Researcher: The target is a ribosomal subunit interface protein from Bradyrhizobium. Its site combines helix, strand and loop, with hydrophobic side chains lying among charged ones.

Target sequence: MLIDVRTDGNVEAGEQLSQDVKASLHAVLHRYEDQVRRIDVQLSDAVSHKPSHDDKSCKIEVHRDGGEPIVAAHQDSFMEQAVRGAVHKLKRALDHAFGKEAVSDQLRDHR

Starting nanobody, numbered sequentially rather than by an antibody scheme: QLQLVESGGGLVQAGGSMRLSCAASRNIANYVAGWHRQAPGKQRELVAKIDGDSTYYADSVKGRFTISRDNTKNTVYLQMNSLKVEDTAVYYCAARLRRGFVSYWGQGTQVTVSS

Backbone model:
């Protein structure tokens, strides 16, 4: 499973932030690892013309076998929180996609 | 490297007031500073942010909380008034430059609001 972490321009994300992003994604995606080919993470500095509380952005694209990429994005005031929010949204999107694909075959007991 | 240390947390009755302090290890006048909180079972959320003379407040605290800073003491404050049980959380101070992705975080201070 390939995880690529990129930023806007030549701004370095830093080794610690990149490792934390990868660790968070591995924790969420381990149960789907056989279905995931690559993950693209884009970290950006989105600045509005007025004072903004959410000027850091994280976008995650999960490329899988069969189907469109699963995309989650979150903005926050601090990059760590943008990453947390995007990863959290990604987990829900993956769980929803898995549930939809299994609904017709999964009318059995579930908890 | 920038170090942040929060203080001022503790137990307070609903309707009460409390001031949190965040001491920085160096001058932070050019930093964006913010207070976040994390309640049990919830995601960490931005509560207030100060960037130069500009401030931002989450809707849930607007009118009750005030962020300020004293650049001569390298300290950021959060004045919390009219406290509610829902304000119970660990509060974290954070700071970063306006551009760039590196942020510095304190260890957090517990605020508990009892009814």
């Amino acid at each position: 499973m390939l995880i690529d972490v990129r930023t806007d321009g030549n701004v370095e994300a830093g080794e610690q932030l990149s490792q934390d992003v990868k660790a968070s994604l591995h924790a969420v995606l381990h149960r789907y690892e056989d279905q995931v080919r690559r993950i693209d993470v884009q970290l950006s500095d989105a600045v509005s013309h007025k004072p903004s509380h959410d000027d850091k952005s994280c976008k995650i694209e999960v490329h899988r076998d069969g189907g469109e990429p699963i995309v989650a994005a979150h903005q926050d005031s601090f990059m760590e929180q943008a990453v947390r929010g995007a990863v959290h949204k990604l987990k829900r999107a993956l769980d929803h996609a898995f549930g939809k694909e299994a609904v017709s075959d999964q009318l059995r007991d579930h908890r | 490297q920038l170090q942040l240390v929060e203080s001022g947390g503790g137990l307070v009755q609903a309707g009460g007031s409390m001031r949190l302090s965040c001491a920085a290890s160096r001058n932070i006048a050019n930093y964006v500073a913010g207070w976040h909180r994390q309640a049990p079972g919830k995601q960490r959320e931005l509560v207030a942010k100060i960037d130069g003379d500009s401030t931002y407040y989450a809707d849930s605290v607007k009118g009750r909380f005030t962020i300020s800073r004293d650049n001569t003491k390298n300290t950021v404050y959060l004045q919390m008034n009219s406290l509610k049980v829902e304000d119970t959380a660990v509060y974290y101070c954070a700071a970063r430059l306006r551009r760039g992705f590196v942020s510095y975080w304190g260890q957090g201070t517990q605020v508990t609001v009892s009814s």

Modeller: The structures and the changes in binding all come from computation, not measurement. At the start, the nanobody's CDR3 and framework lie against target Phe78 through Gln81, while CDR2 meets target Ser52 and His53. Each mutant is made from the template, the best design so far, and only an improvement replaces it.

Researcher: Binder Gly34, in CDR1, grazes target Phe78. Does G34L reduce affinity for the target?

Modeller: Yes, predicted affinity falls sharply. No reliable binding arrangement emerges, so crowding by leucine, where there was no side chain, is only an inference.

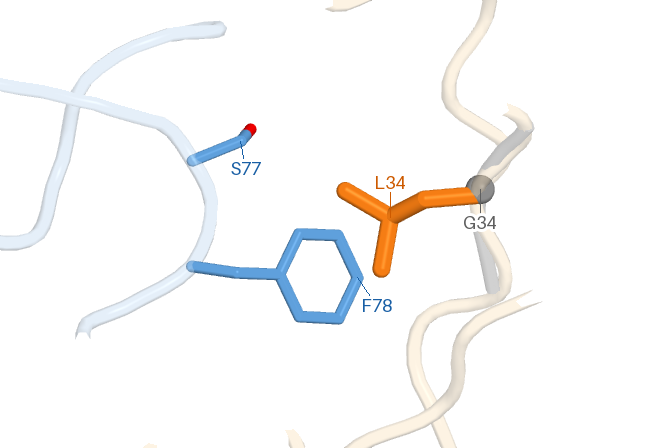
G34L overlaid on the template's pose near target Ser77 and Phe78, with the old residue gray, the new one orange and target residues blue. Each close-up shows one of several predicted models, with close polar atoms joined by dashes; the text counts only contacts that most of the models share.

Researcher: Neighbouring binder Ala33 also brushes target Phe78. True or false: A33R makes the nanobody a weaker binder.

Modeller: True, it is predicted to be much weaker. Its placement becomes uncertain; a long, charged side chain may not fit here.

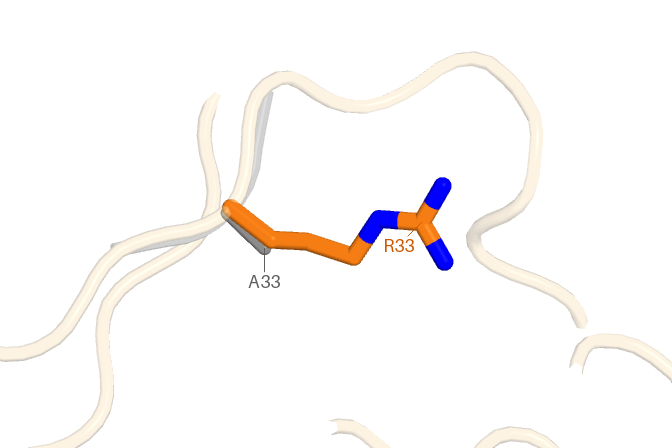
A33R overlaid on the template's pose, with no target residue near enough to show.

Researcher: Ser54, in CDR2, lightly touches target Pro51. What is your best estimate: does S54Y strengthen, weaken or preserve binding?

Modeller: Weakens it greatly, by this estimate. There is no dependable complex to inspect, but the ring may be too bulky beside that target loop.

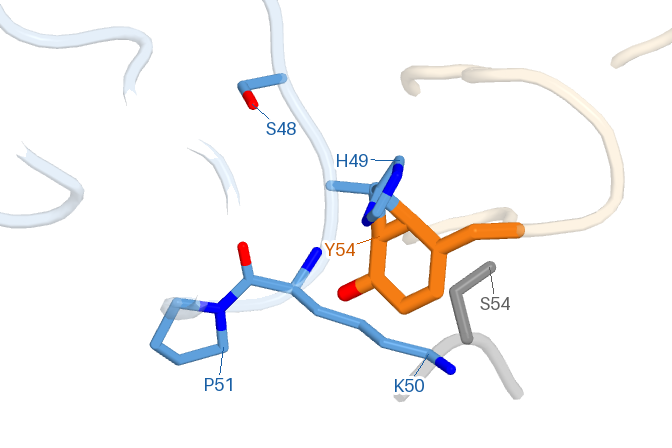
S54Y beside target Ser48, His49, Lys50 and Pro51.

Researcher: That same Ser54 skims target Pro51, while CDR3's Ser103 hydrogen-bonds to target Glu80. Do S54R and S103N together reduce affinity?

Modeller: Yes, the computed drop is large, and the nanobody has no convincing placement. Bulk at binder position 54 or a disturbed hydrogen bond at 103 could each be responsible.

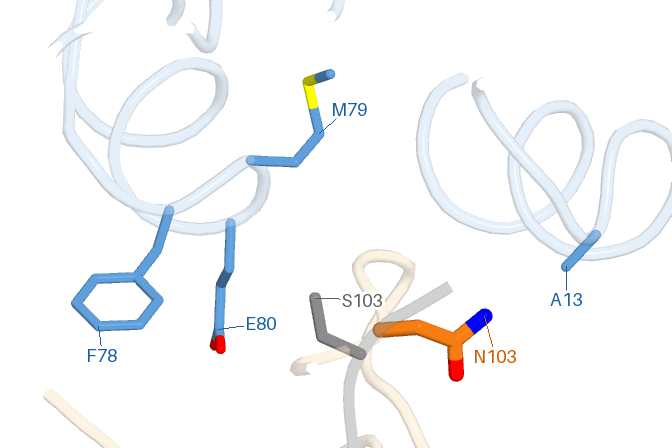
S103N near target Ala13, Phe78, Met79 and Glu80.

Researcher: CDR1's Val32 just reaches target Phe78. True or false: V32A weakens binding.

Modeller: True, modelled binding is weaker. The geometry is unresolved; perhaps valine helps support the binder loop in a way the smaller alanine cannot.

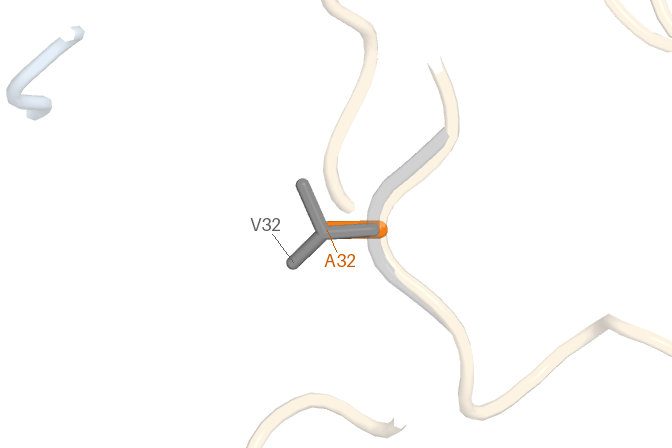
V32A overlaid on the template's pose, with no target residue close enough to draw.

Researcher: In CDR3, Arg96 forms a salt bridge with target Asp55, hydrogen-bonds to the target's Ser77 backbone, and lies against target Phe78 and the like-charged Lys56. Binder Phe101 contacts target Thr7, Val11, Leu43, Ser44 and Met79. Would you estimate that R96G with F101Y strengthens, weakens or preserves binding?

Modeller: Strengthens it greatly, by this estimate, and this mutant becomes the template. The nanobody shifts. Its Tyr101 nestles against target Leu17, Asp20, Met79, Glu80 and Val83, with a backbone-to-backbone hydrogen bond to Glu80, while its Gly96 only grazes target Phe78. Framework His36 and Arg44 leave target Gln81 for a hydrogen bond to target Ser77 and a salt bridge with target Asp76, respectively.

Removing arginine may relieve crowding and repulsion, letting tyrosine reach a partly hydrophobic, partly polar patch that suits it. Neither swap can take the credit alone.

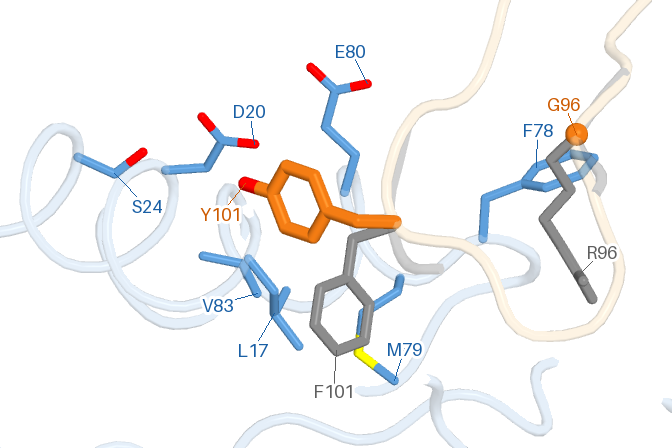
F101Y and R96G, with the old binder overlaid on the new pose, near target Leu17, Asp20, Phe78, Met79, Glu80 and Val83.

Researcher: Binder Val32 and Gly100 now make glancing contact with target Phe78 and Met79, respectively. Does V32I with G100M reduce affinity?

Modeller: Yes, predicted affinity is far lower. Binder Ile32 rests against target Phe78, but Met100 scarcely reaches target Glu12 and Met79, and framework His36 loses its hydrogen bond to target Ser77. CDR3 may need glycine's flexibility, though the swaps are not separated.

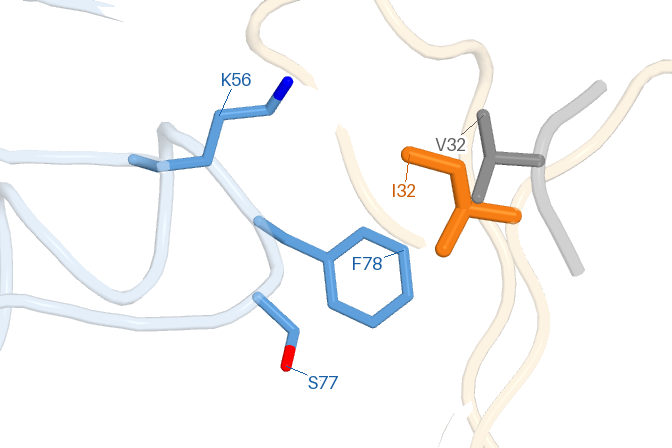
V32I near target Lys56, Ser77 and Phe78.

Researcher: Binder Gly96 brushes target Phe78, and binder Arg98 hydrogen-bonds through its backbone to target Lys56. True or false: G96D with R98F gives a weaker binder.

Modeller: True, far weaker in the prediction, with no trustworthy pose. Aspartate may fit poorly beside the target's aromatic ring, or phenylalanine may be a poor substitute for a flexible, positive side chain.

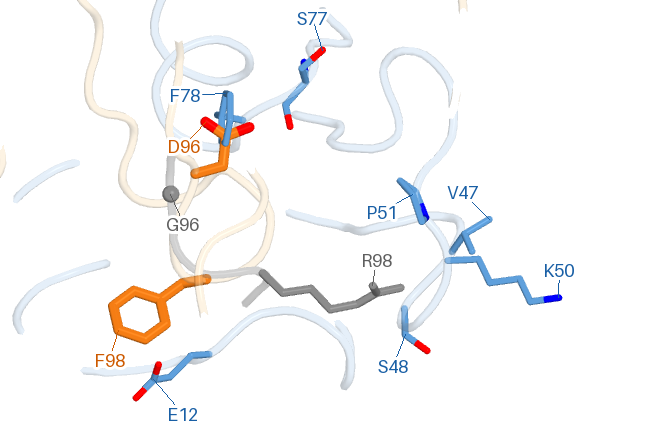
R98F and G96D overlaid on the template's pose, near target Glu12, Val47, Pro51, Ser77 and Phe78.

Researcher: CDR3's Arg99 hydrogen-bonds to the backbone of target Gly9 and pairs backbone to backbone with target Glu12. Is R99F expected to strengthen, weaken or preserve binding?

Modeller: It is expected to weaken it severely. No clear complex emerges. Phenylalanine's side chain cannot donate a hydrogen bond, which plausibly loosens the hold on this target loop.

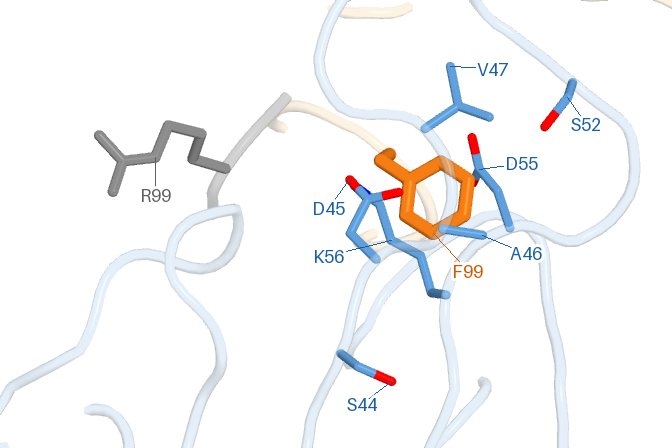
R99F overlaid on the template's pose, near target Ser44, Asp45, Asp55 and Lys56.

Researcher: Val102, in CDR3, hardly contacts target Glu80. Does V102R reduce affinity?

Modeller: No, it raises predicted affinity, and the swap joins the template. Binder Arg102 forms salt bridges with target Asp20 and Glu80. A long, positive side chain suits this acidic pair, apparently outweighing a lost hydrogen bond between binder Tyr56 and target His53.

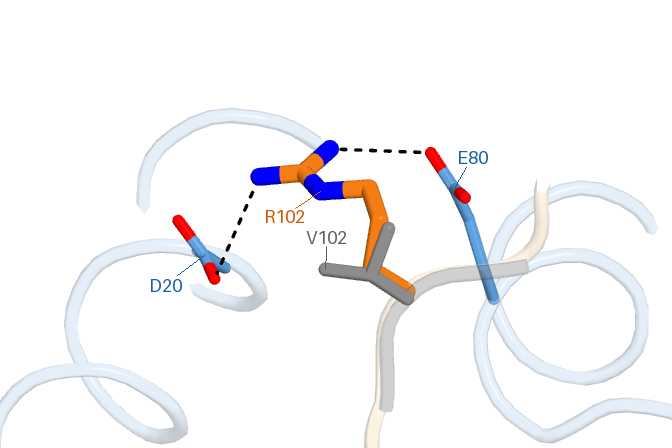
V102R beside target Asp20 and Glu80.

Researcher: With binder Arg102 bridging those two acids, true or false: R102P weakens binding.

Modeller: True, computed binding is much weaker, and the pose is uncertain. Proline cannot make either salt bridge and may also distort the CDR3 backbone.

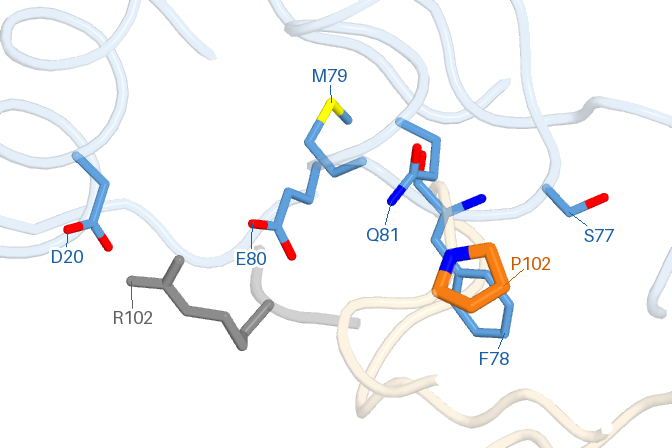
R102P overlaid on the template's pose, near target Asp20 and Ser77 through Gln81.

Researcher: CDR2's Asp51 lies against target Pro51. Binder Ser103 contacts target Phe78 and hydrogen-bonds to target Glu80 and Gln81. What is your estimate for D51Y with S103Q: stronger, weaker or unchanged?

Modeller: Much weaker, by this estimate. Binder Tyr51 only skims target Pro51. Binder Gln103 keeps a backbone bond to target Glu80 but lacks serine's side-chain hydrogen bonds, and framework Trp105 comes off target Phe78. Those losses probably outweigh gains elsewhere, including a salt bridge from binder Arg98 to target Asp45.

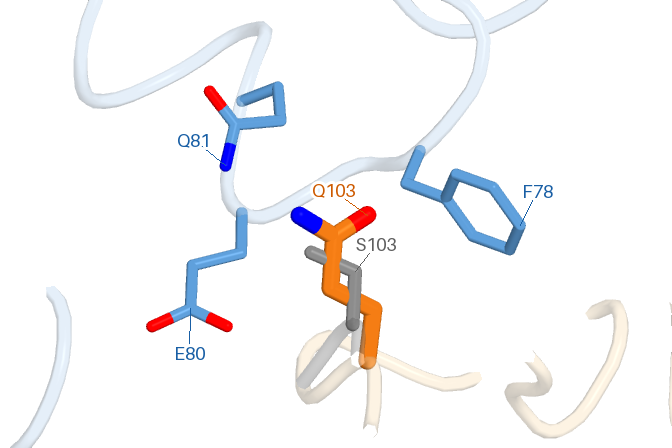
S103Q beside target Phe78, Glu80 and Gln81.

Researcher: CDR2's Thr55 grazes target Pro51, and binder Arg98 has its backbone bond to target Lys56. Does T55V with R98W reduce affinity?

Modeller: Yes, the predicted loss is large. Both interactions survive, so the contacts do not explain it.

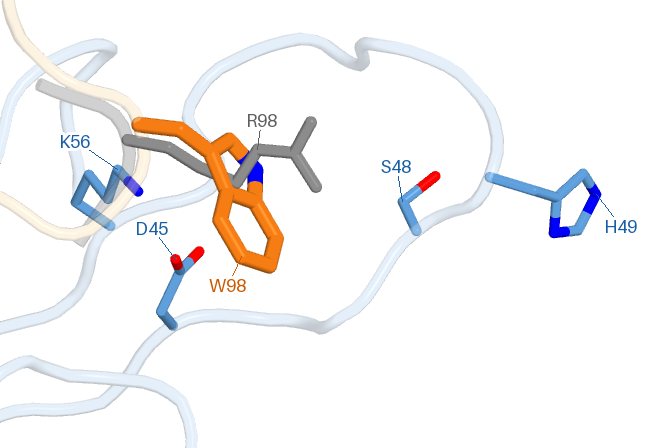
R98W near target Asp45, Ser48, His49 and Lys56.

Researcher: CDR2's Tyr56 lies along target Pro51, Ser52 and His53, while binder Arg98 bonds to target Lys56. True or false: Y56F with R98K makes a weaker binder.

Modeller: False; modelled binding barely shifts, and the template stays. Both positions keep their contacts, suggesting that the tyrosine hydroxyl is dispensable and that lysine can stand in for arginine.

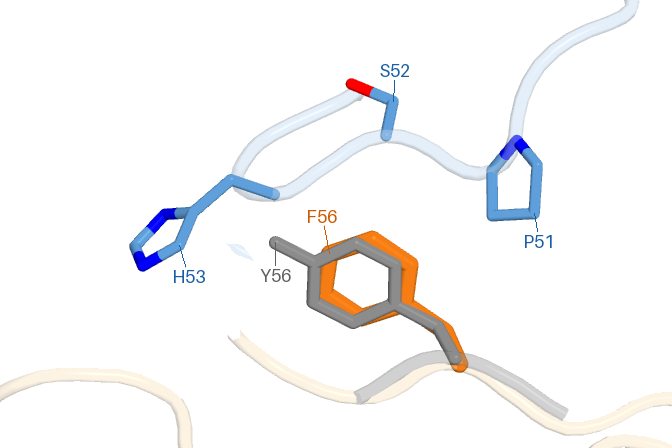
Y56F beside target Pro51, Ser52 and His53.

Researcher: For that same binder tyrosine on the target's Pro51 to His53 loop, would Y56H strengthen, weaken or preserve binding?

Modeller: Preserve it, by this estimate, so the swap is not kept. Binder His56 retains target Pro51 and Ser52 but lets go of His53, so a smaller ring seems sufficient.

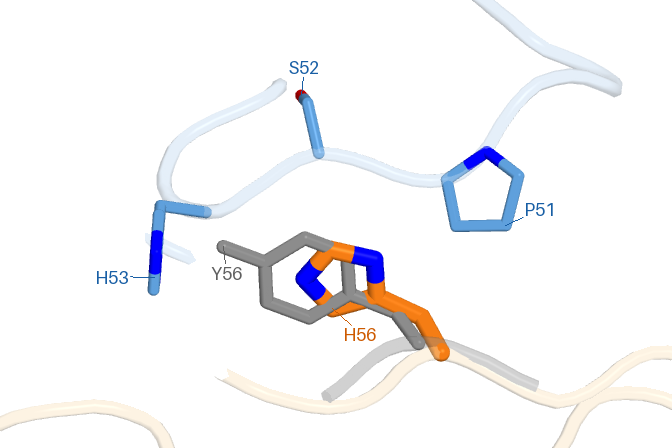
Y56H beside target Pro51, Ser52 and His53.

Researcher: Binder Tyr101 sits against target Leu17, Asp20, Met79, Glu80 and Val83. Does Y101N reduce affinity?

Modeller: Yes, computed affinity drops steeply, with no credible placement. Small, polar asparagine probably cannot cover the hydrophobic surface that the ring occupies.

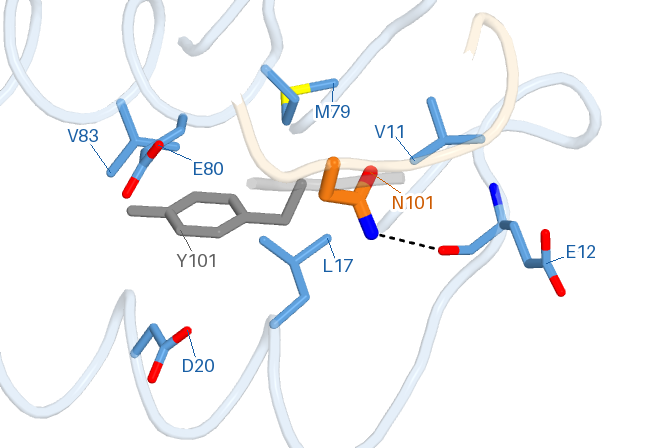
Y101N near target Leu17, Asp20, Met79, Glu80 and Val83.

Researcher: Binder Val32 brushes target Phe78, and binder Tyr56 rests on target Pro51 through His53. True or false: V32E with Y56N weakens binding.

Modeller: False; predicted binding is about the same, leaving the template unchanged. Binder Glu32 gains a salt bridge with target Lys56 but approaches target Asp45 and Asp55, so attraction and repulsion may cancel. Binder Asn56 contacts target Ser52 and His53 and hydrogen-bonds to the Ser52 backbone, while binder Lys49 moves its hydrogen bond from there to target Ser77.

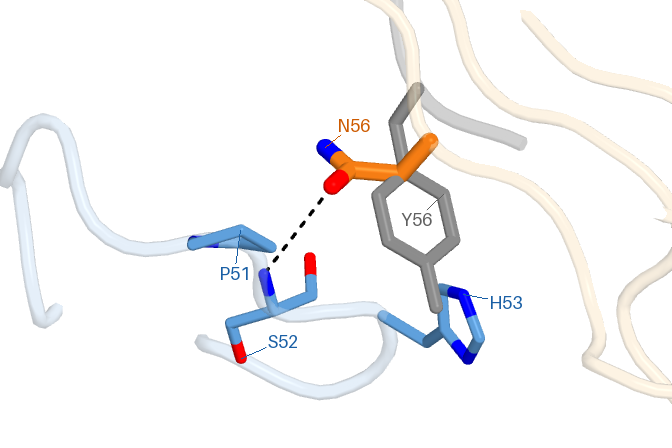
Y56N beside target Pro51, Ser52 and His53.

Researcher: CDR3's Ala95 lightly touches target Phe78, and binder Tyr101 occupies the patch around target Leu17 and Met79. Your best estimate: does A95G with Y101W strengthen, weaken or preserve binding?

Modeller: Weakens it greatly, by this estimate. Yet binder Trp101 keeps tyrosine's contacts, reaches target Val21 and hydrogen-bonds to target Asp20, while Gly95 still grazes target Phe78. The contacts don't account for the loss. Glycine might loosen the loop, or the larger ring might strain it.

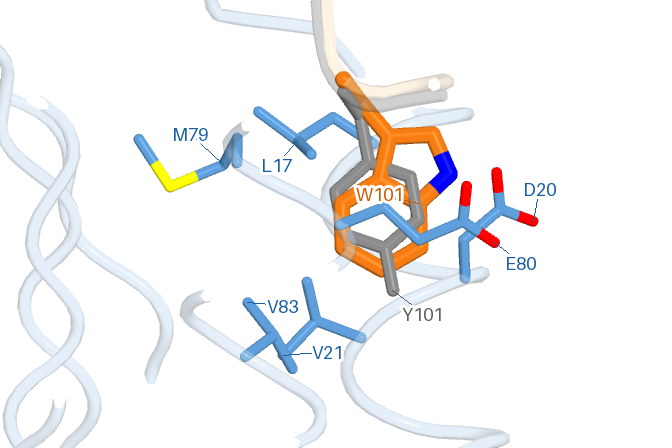
Y101W among target Leu17, Asp20, Val21, Met79, Glu80 and Val83.

Researcher: Binder Arg99 hydrogen-bonds to the backbones of target Gly9 and Glu12, and also leans on Glu12. Does R99N reduce affinity?

Modeller: Yes, it lowers predicted affinity. Binder Asn99 retains only the backbone pairing with target Glu12, probably because it is too short to make arginine's other contacts.

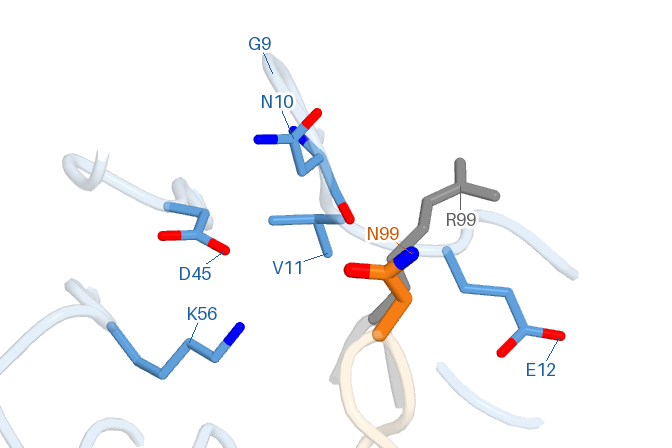
R99N near target Gly9 through Glu12, Asp45 and Lys56.

Researcher: Which design comes out best overall?

Modeller: The one carrying R96G, F101Y and V102R. It is predicted to bind far better than the start, with moderate confidence in its interface.

Its sequence is: QLQLVESGGGLVQAGGSMRLSCAASRNIANYVAGWHRQAPGKQRELVAKIDGDSTYYADSVKGRFTISRDNTKNTVYLQMNSLKVEDTAVYYCAAGLRRGYRSYWGQGTQVTVSS

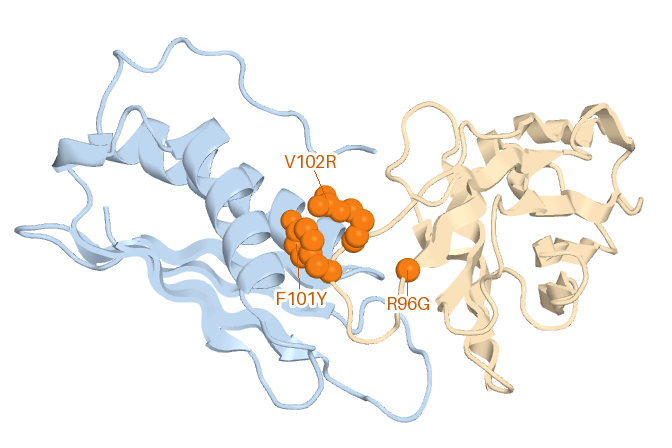
The whole final complex, with the target pale blue, the binder pale orange and side chains that differ from the start as orange spheres.

Researcher: What does this target want from a binder?

Modeller: The predictions favor an interface carried by CDR3. Tyrosine at binder position 101 covers the patch around target Leu17, Met79 and Val83, with a benefit seen only together with glycine at 96. Binder Arg102 pairs with target Asp20 and Glu80, and binder Arg99 reaches the target's Gly9 backbone. The binder's small, polar Ser103 hydrogen-bonds to target Glu80 and Gln81, and joins its Ala94 and Trp105 around target Phe78.

There is more latitude at binder position 56, where histidine is tolerated, as are phenylalanine and asparagine in double mutants. Binder position 98 appears to accept arginine or lysine, whereas both double mutants with an aromatic there fare badly.

The predictions argue against bulk at binder positions 33, 34 and 54, against losing the ring at 101, and against giving up arginine at 99 or 102. Extra contacts alone are no guarantee of stronger predicted binding.